Reading the interface between a minibinder and an acylphosphatase

The starting design is a 70-residue minibinder that sets three helices and a loop against its target, an acylphosphatase from Nitrososphaerota. All structures here are modelled, and all effects on binding are estimates that no experiment has tested.

Target sequence: MTNQRVRLFVTGRVQGVFFRQSLKAKSIQNNVFGWVKNLPDGRVECVLEGTGDNVSKLVKWAHVGPANSIVENVEIHDEEFNNEFSKFDVLY

Starting design: QRLFESDAERRALARFIRFIVERLRAGLSEEEAVGEVDRAERRGVRFPLLTDAQDRFVDEQARAVLEARR

Predicted structure:
């Protein structure tokens, strides 16, 4: 079992479409923790920590997004796992 | 930051909150309630685009219901 941390930047029609709340819900369901926020440039940024398998599920979902979204790109940055998070927050 | 700019926007936000809150009160988890939003949108239901203030308000309402259930 491998632990993983990633930072994602999601581009497209991804703000105002419940993307952050949907990511939070799916992350908690899969024991993935971290945070998500809207950026001023229109992107969504998040940090995801969990097992590699569970983080991979969230990364895969992020390429799709919720029904009313249009995801154009997901930029993925691998980071060192720190076991930093025990919850998942939407940041405003 | 104003929560909404018009009565139409207020009614649309209220309808969205009611949709979520009703499902949480029926015993669904937050994950299940959000899943219901997604399924409704795939069926053609149109929920409003949300500002950050509105998104936060929706989250606060959902959390209040979940707290009351504990």
């Amino acid at each position: 079992m491998t632990n993983q941390r990633v930072r994602l930047f999601v581009t497209g029609r991804v703000q105002g479409v419940f993307f952050r709340q949907s990511l939070k819900a799916k992350s908690i369901q899969n024991n993935v923790f971290g945070w998500v926020k809207n950026l001023p440039d229109g992107r969504v940024e998040c940090v995801l920590e969990g097992t590699g398998d569970n983080v991979s599920k969230l990364v895969k979902w992020a390429h799709v997004g919720p029904a009313n979204s249009i995801v154009e790109n997901v930029e993925i940055h691998d980071e060192e796992f720190n076991n930093e998070f025990s919850k998942f927050d939407v940041l405003y | 930051q104003r929560l909404f700019e018009s009565d139409a926007e207020r009614r649309a936000l209220a309808r969205f909150i009611r949709f979520i809150v009703e499902r949480l009160r029926a015993g669904l988890s937050e994950e299940e309630a959000v899943g219901e939003v997604d399924r409704a949108e795939r069926r053609g239901v149109r929920f409003p685009l949300l500002t950050d203030a509105q998104d936060r308000f929706v989250d606060e309402q959902a959390r209040a219901v979940l707290e009351a259930r504990r």

Binder residues Phe16, Ile20, Val34, Leu50 and Val58 gather around Phe18 in a target loop, and Leu50 makes a backbone hydrogen bond with target Gly16. The binder's second helix runs past target Ser22, Ala25, Gln29 and Ala67. Its third presents Asp52, Asp55 and Asp59 to a patch formed by target Arg20, Gln21, Lys24 and Tyr92. Every mutation below is in the binder, and each step is built on and compared with the best design so far.

Step 1. Binder Glu41, in the second helix, only grazes target Ala67 and Asn68. What does p.Glu41Asn do?

Result: The mutation is predicted to be damaging and is dropped. Asn41 keeps just a faint contact with target Ala67, a difference too small to explain the outcome.

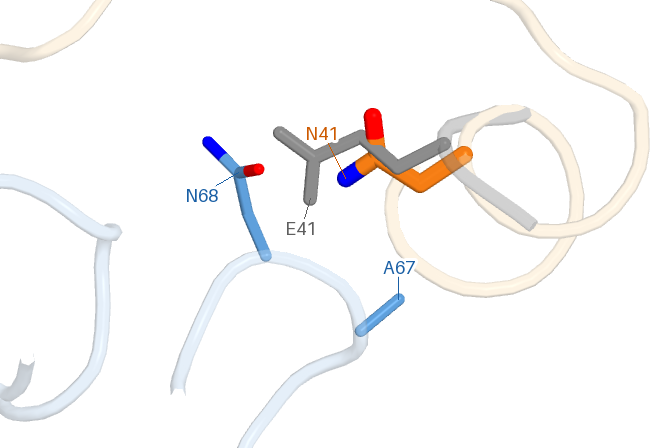
The site of p.Glu41Asn, with the old side chain in gray, the new one in orange and target Ala67 and Asn68 in blue. Each close-up shows one of several predicted models, with close polar atoms joined by dashes; the discussion ignores those that don't recur across predictions.

Step 2. Binder Asp52 and Asp55 both form salt bridges with target Arg20 and lie against Tyr92. The first also hydrogen-bonds to target Asn38, the second to target Gln21 and Tyr92. How does p.Asp52Lys/p.Asp55Leu fare?

Result: This pair is predicted to be severely damaging and is discarded. The binder can no longer be placed reliably. Removing both acidic partners of target Arg20 while adding a positive charge is a likely cause, though the two effects cannot be separated.

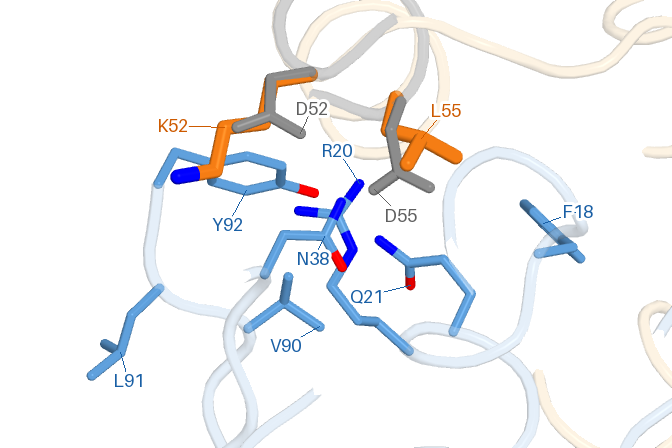
The p.Asp52Lys/p.Asp55Leu variant laid onto the earlier design's pose, near target Arg20, Gln21, Asn38 and Tyr92.

Step 3. In the second helix, binder Arg42 rests against target Ala67. What follows from p.Arg42Ile?

Result: The change is predicted to be strongly advantageous and is carried forward. Ile42 itself hardly reaches target Ala67. Elsewhere, binder Glu31 gains contact with target Lys26 and binder Asp38 with target Pro66, while binder Val34 leaves target Ala25. Replacing the long, charged arginine may let the helix settle more favorably.

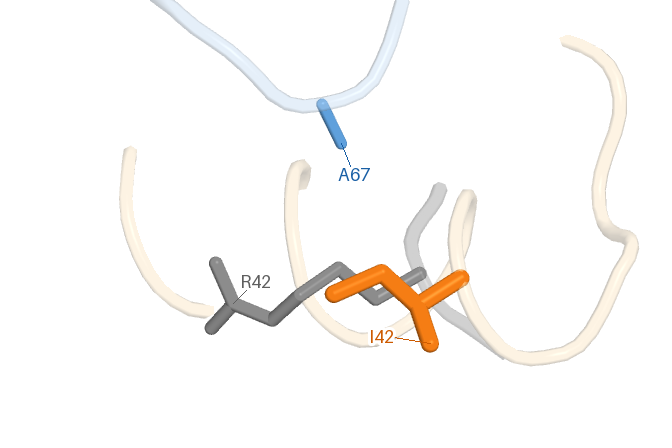
The site of p.Arg42Ile beside target Ala67.

Step 4. Binder Phe16, in the first helix, meets target Phe18. Binder Glu31, in the second, touches target Ala25, Lys26 and Gln29, forming a salt bridge with the lysine. What is the effect of p.Phe16Leu/p.Glu31Trp?

Result: Together they are predicted to be highly damaging, and neither is kept. No dependable bound arrangement emerges. The loss of an aromatic partner for target Phe18, the bulk of tryptophan, or both could be responsible.

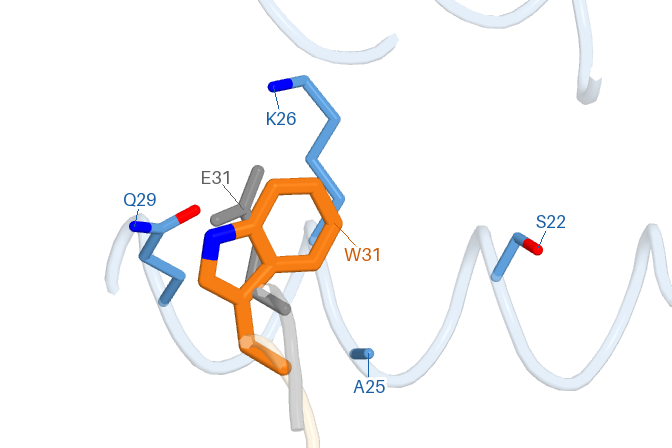
The p.Glu31Trp mutation with target Ser22, Ala25, Lys26 and Gln29.

Step 5. Binder Asp52 pairs with target Arg20, and both it and binder Arg56 lean on target Tyr92. How does the design respond to p.Asp52Gln/p.Arg56Phe?

Result: The combination is predicted to be very damaging and is set aside. Its position on the target is uncertain. Neutral glutamine cannot preserve the salt bridge, which may matter, but the phenylalanine could also contribute.

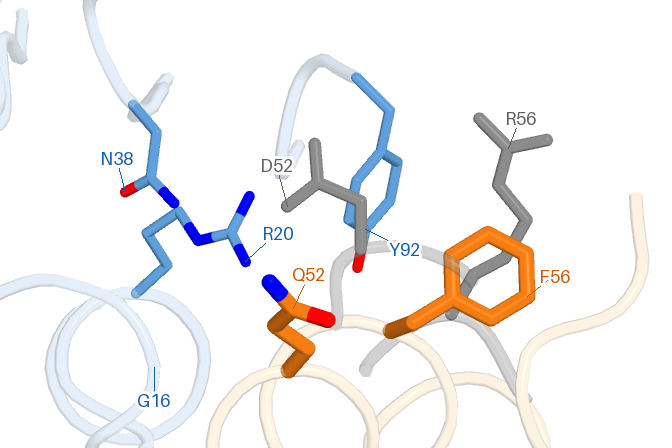
The p.Asp52Gln/p.Arg56Phe variant overlaid on the earlier design's pose, with target Gly16, Arg20, Asn38 and Tyr92.

Step 6. On its own, p.Asp52Gly removes the binder side chain that meets target Arg20 and Tyr92. What happens?

Result: This single mutation is predicted to be severely damaging, so Asp52 stays. The model finds no convincing placement. The lost salt bridge is a plausible reason, and flexible glycine may also loosen the third helix.

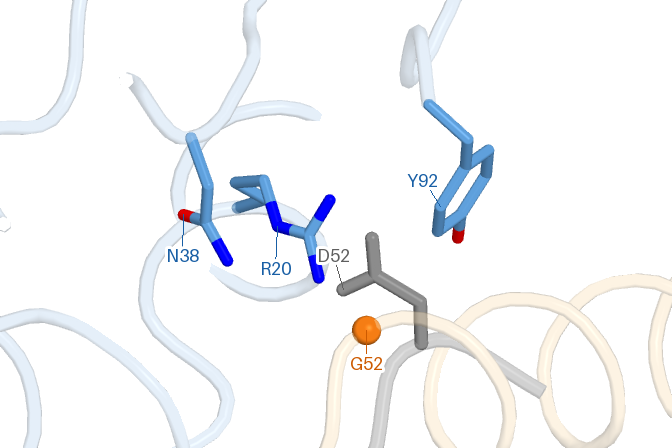
The site of p.Asp52Gly among target Arg20, Asn38 and Tyr92.

Step 7. Binder Val34 contacts target Ser22, while binder Arg63 sits near the similarly charged target Lys24. What comes of p.Val34Gln/p.Arg63Asp?

Result: The step is predicted to be strongly damaging and is not adopted. The complex is too uncertain to show new contacts. Aspartate should relieve the charge repulsion, so the longer, polar glutamine may fit poorly in place of valine, but neither mutation is tested alone.

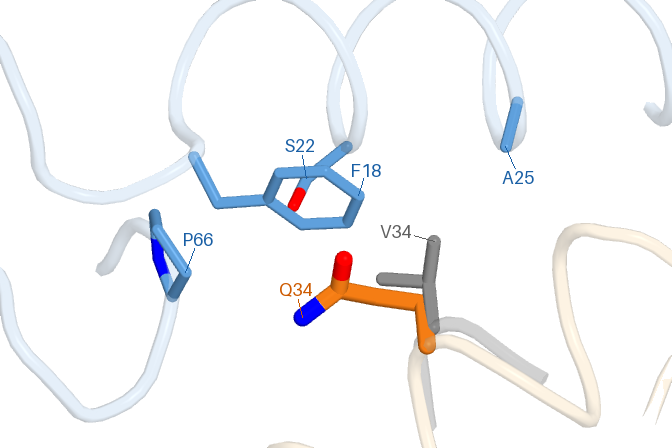
The p.Val34Gln mutation with target Phe18, Ser22, Ala25 and Pro66.

Step 8. Binder Phe16 lies against target Phe18, and binder Ile42 just brushes target Ala67. How does p.Phe16Ser/p.Ile42Ser compare?

Result: The two serines are predicted to be highly damaging and are rejected. No trustworthy binding geometry remains. Small polar side chains may give up hydrophobic packing, whether against target Phe18 or within the binder, and the share of each is unknown.

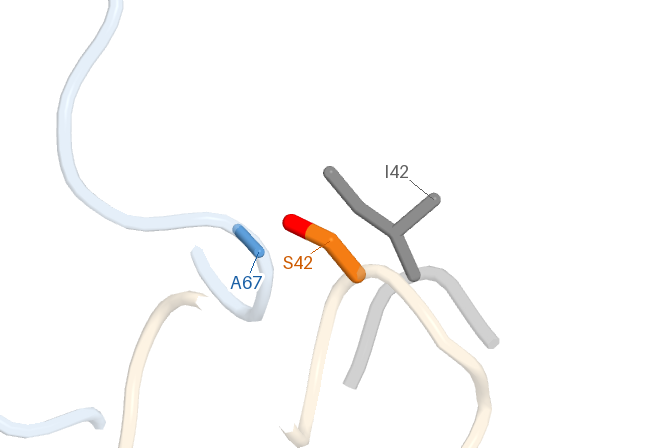
The p.Ile42Ser mutation next to target Ala67.

Step 9. Binder Asp59 touches target Gln21 and forms a salt bridge with target Lys24, while binder Phe16 adjoins target Phe18. What does p.Phe16Leu/p.Asp59Ser bring?

Result: It is predicted to be very damaging, leaving the best design so far unchanged. The binder's placement becomes unreliable. An aromatic ring and a charge pair disappear together, and either loss could account for this.

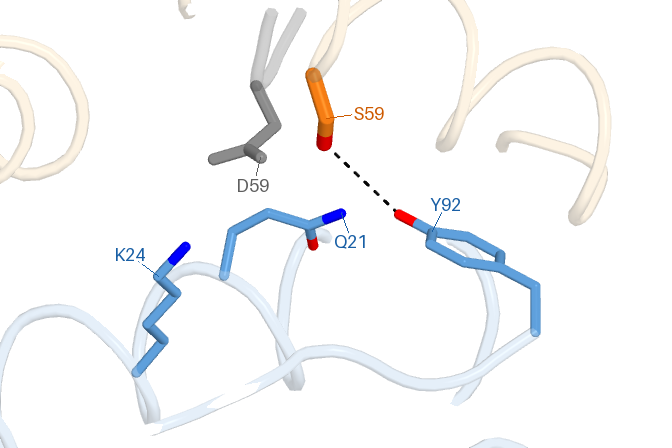
The p.Asp59Ser mutation with target Gln21, Lys24 and Tyr92.

Step 10. Along the second helix, binder Glu30 skims target Ala25, and binder Glu41 now rests on target Asn68. What is the outcome of p.Glu30Met/p.Glu41Leu?

Result: The pair is predicted to be advantageous, and both join Ile42 in the best design so far. Met30 settles against target Phe18 and Ala25, Leu41 meets target Ala67, and binder Asp55 gains packing against target Arg20. Hydrophobic side chains probably suit these nonpolar surfaces better than glutamates do, although neither mutation can take the credit alone.

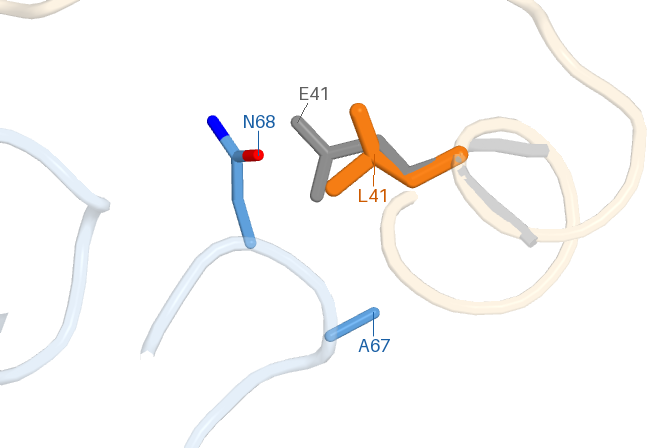
The p.Glu41Leu mutation beside target Ala67 and Asn68.

Step 11. Binder Asp38 fits against target Pro66 and Ala67 and hydrogen-bonds to the backbone of that alanine. What does p.Asp38Asn change?

Result: Despite the similar size, the swap is predicted to be severely damaging and is dropped. Asn38 still touches target Pro66 but hydrogen-bonds to target Ser22 instead. Binder Met30 loses target Phe18 and Ala25, binder Glu31 loses its packing against target Lys26, and binder Val34 regains target Ala25. This suggests that the aspartate's backbone bond helps position the whole second helix.

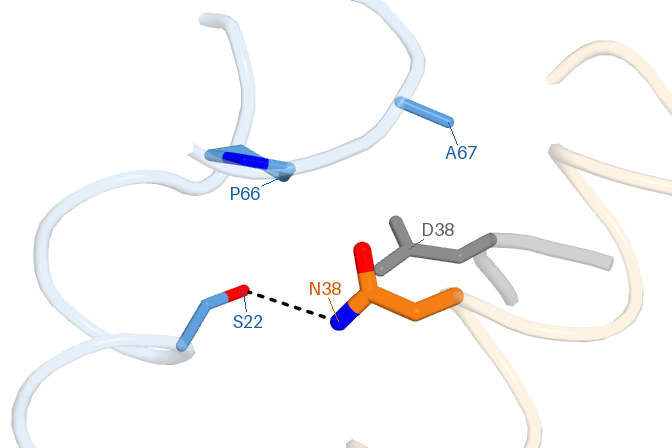
The site of p.Asp38Asn with target Ser22, Pro66 and Ala67.

Step 12. Binder Asp38 engages the target loop at Pro66 and Ala67, and binder Asp52 engages target Arg20, Asn38 and Tyr92. How does p.Asp38Ile/p.Asp52Leu perform?

Result: These replacements are predicted to be strongly damaging and are not retained. The model cannot settle on a bound orientation. Neither side chain can make hydrogen bonds or salt bridges, which probably matters at one or both sites.

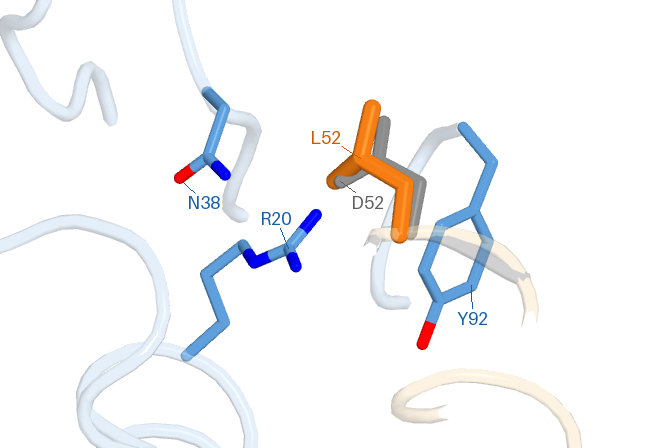
The p.Asp52Leu mutation, with the variant laid onto the earlier design's pose, near target Arg20, Asn38 and Tyr92.

Step 13. The ring of binder Phe16 contacts target Phe18. What happens when p.Phe16Trp enlarges it?

Result: Tryptophan is predicted to be highly damaging, so phenylalanine remains. Trp16 still touches target Phe18, but binder Met30 no longer does, and binder Asp55 loses its packing against target Arg20. The larger ring may crowd the cluster and shift the binder.

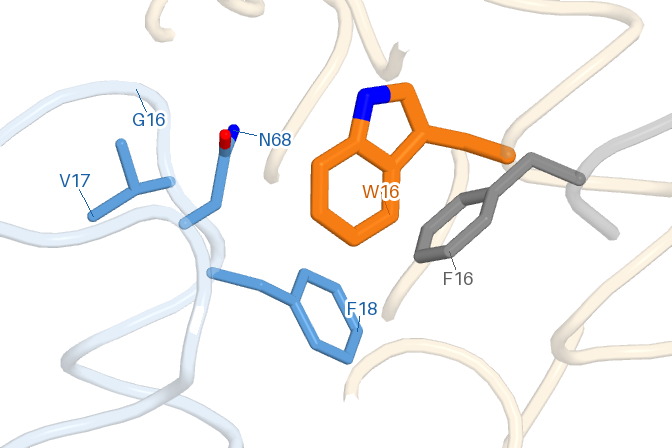
The site of p.Phe16Trp with target Gly16, Val17, Phe18 and Asn68.

Step 14. Binder Glu31 lies along target Ala25, Lys26 and Gln29 and pairs with the lysine's charge. What is the effect of p.Glu31Ser?

Result: Serine is predicted to be tolerated, with essentially no change, and the best design so far keeps Glu31. Ser31 touches target Ala25 and Gln29 and hydrogen-bonds to the latter. The salt bridge appears dispensable.

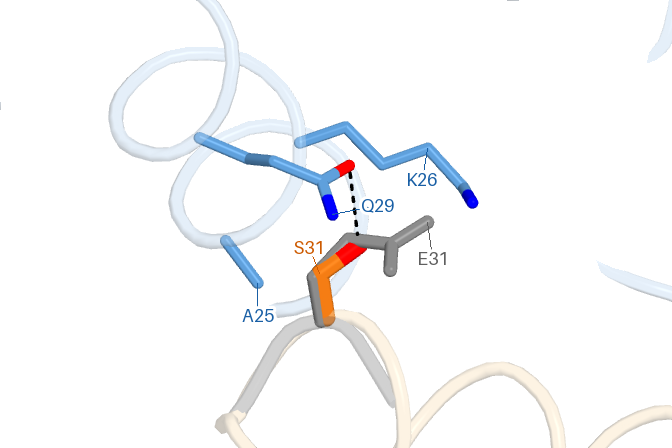
The site of p.Glu31Ser with target Ala25, Lys26 and Gln29.

Step 15. With p.Glu31Phe, an aromatic ring replaces the same glutamate against target Ala25, Lys26 and Gln29. How does it fare?

Result: The ring is predicted to be tolerated, with a roughly neutral effect, and is not carried forward. Phe31 rests against target Lys26 and Gln29. Since acidic, small polar and aromatic residues perform alike, this position probably demands no particular chemistry.

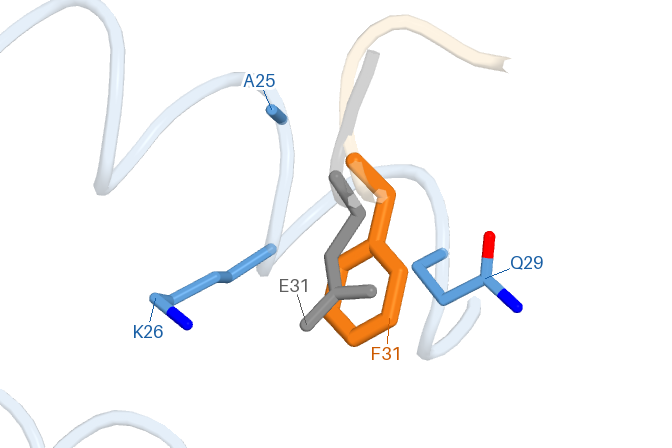
The site of p.Glu31Phe with target Ala25, Lys26 and Gln29.

Step 16. Binder Asp38 sits against target Pro66 and bonds to the backbone of target Ala67. What follows from p.Asp38Trp?

Result: The mutation is predicted to be very damaging and is discarded. No well-defined complex is obtained. Tryptophan probably cannot reproduce the aspartate's hydrogen bond and may be too bulky beside the loop.

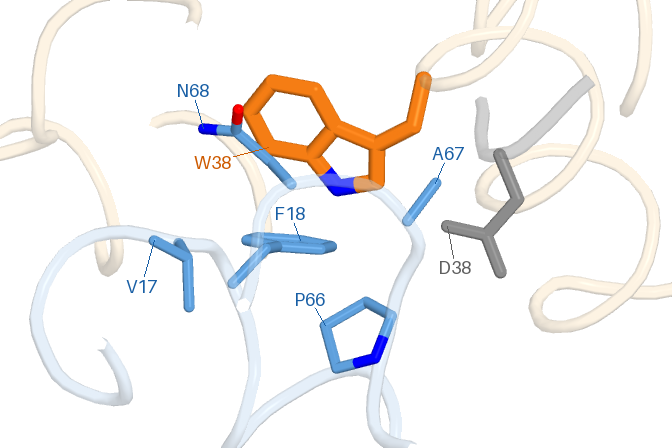
The site of p.Asp38Trp with target Val17, Phe18, Pro66, Ala67 and Asn68.

Step 17. Binder Asp52 forms a salt bridge with target Arg20, hydrogen-bonds to target Asn38 and touches target Tyr92. What does p.Asp52Arg do?

Result: Reversing the charge is predicted to be severely damaging, and Asp52 is retained. The binder has no reliable placement. Arginine presumably repels target Arg20, though the glycine variant suggests that losing the aspartate is costly even without repulsion.

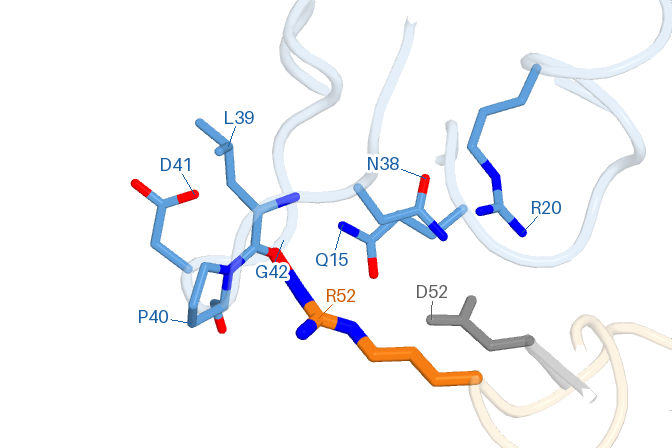
The site of p.Asp52Arg with target residues including Gln15, Arg20, Asn38 and Asp41.

The best design overall comes from step 10 and carries p.Glu30Met/p.Glu41Leu/p.Arg42Ile. It is predicted to be far better than the starting design, and its interface is modelled with confidence.

Final design: QRLFESDAERRALARFIRFIVERLRAGLSMEEAVGEVDRALIRGVRFPLLTDAQDRFVDEQARAVLEARR

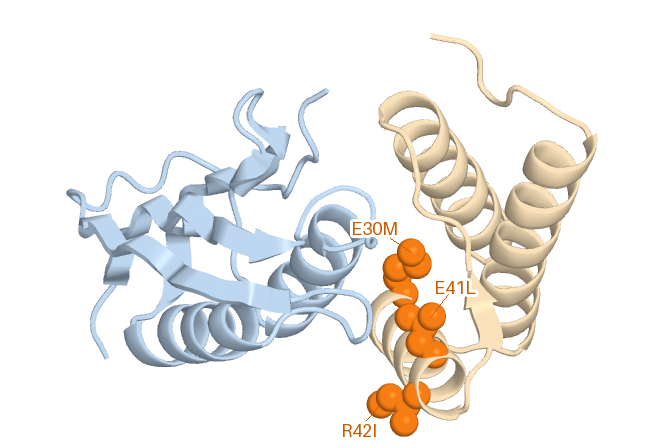
The whole final complex, with the target in pale blue, the binder in pale orange and the side chains that differ from the start as orange spheres.

Against this target, the predictions favor a hydrophobic cluster around target Phe18, supplied by binder Phe16, Ile20, Met30, Leu50 and Val58, with the Leu50 backbone bonded to target Gly16. Binder position 16 does best as phenylalanine. Tryptophan fares much worse, as do leucine and serine, although those two appear only alongside other mutations.

The predictions also favor aspartate at binder position 38, facing the backbone of target Ala67, and at position 52, facing target Arg20. Every variant that replaces either does far worse, even with asparagine at 38. Binder Asp55 and Asp59 extend the acidic face toward target Arg20, Gln21 and Lys24. They look worth keeping, as do binder Val34 and Arg56, but the evidence for these four comes from paired mutations.

On the binder's second helix, the modelled preference is for isoleucine over arginine at 42 and for methionine and leucine together at 30 and 41, while position 31 accepts glutamate, serine or phenylalanine. The changes to avoid are extra bulk at 16, asparagine at 41, loss of the backbone hydrogen bond made by Asp38, and removal or reversal of the negative charge facing target Arg20.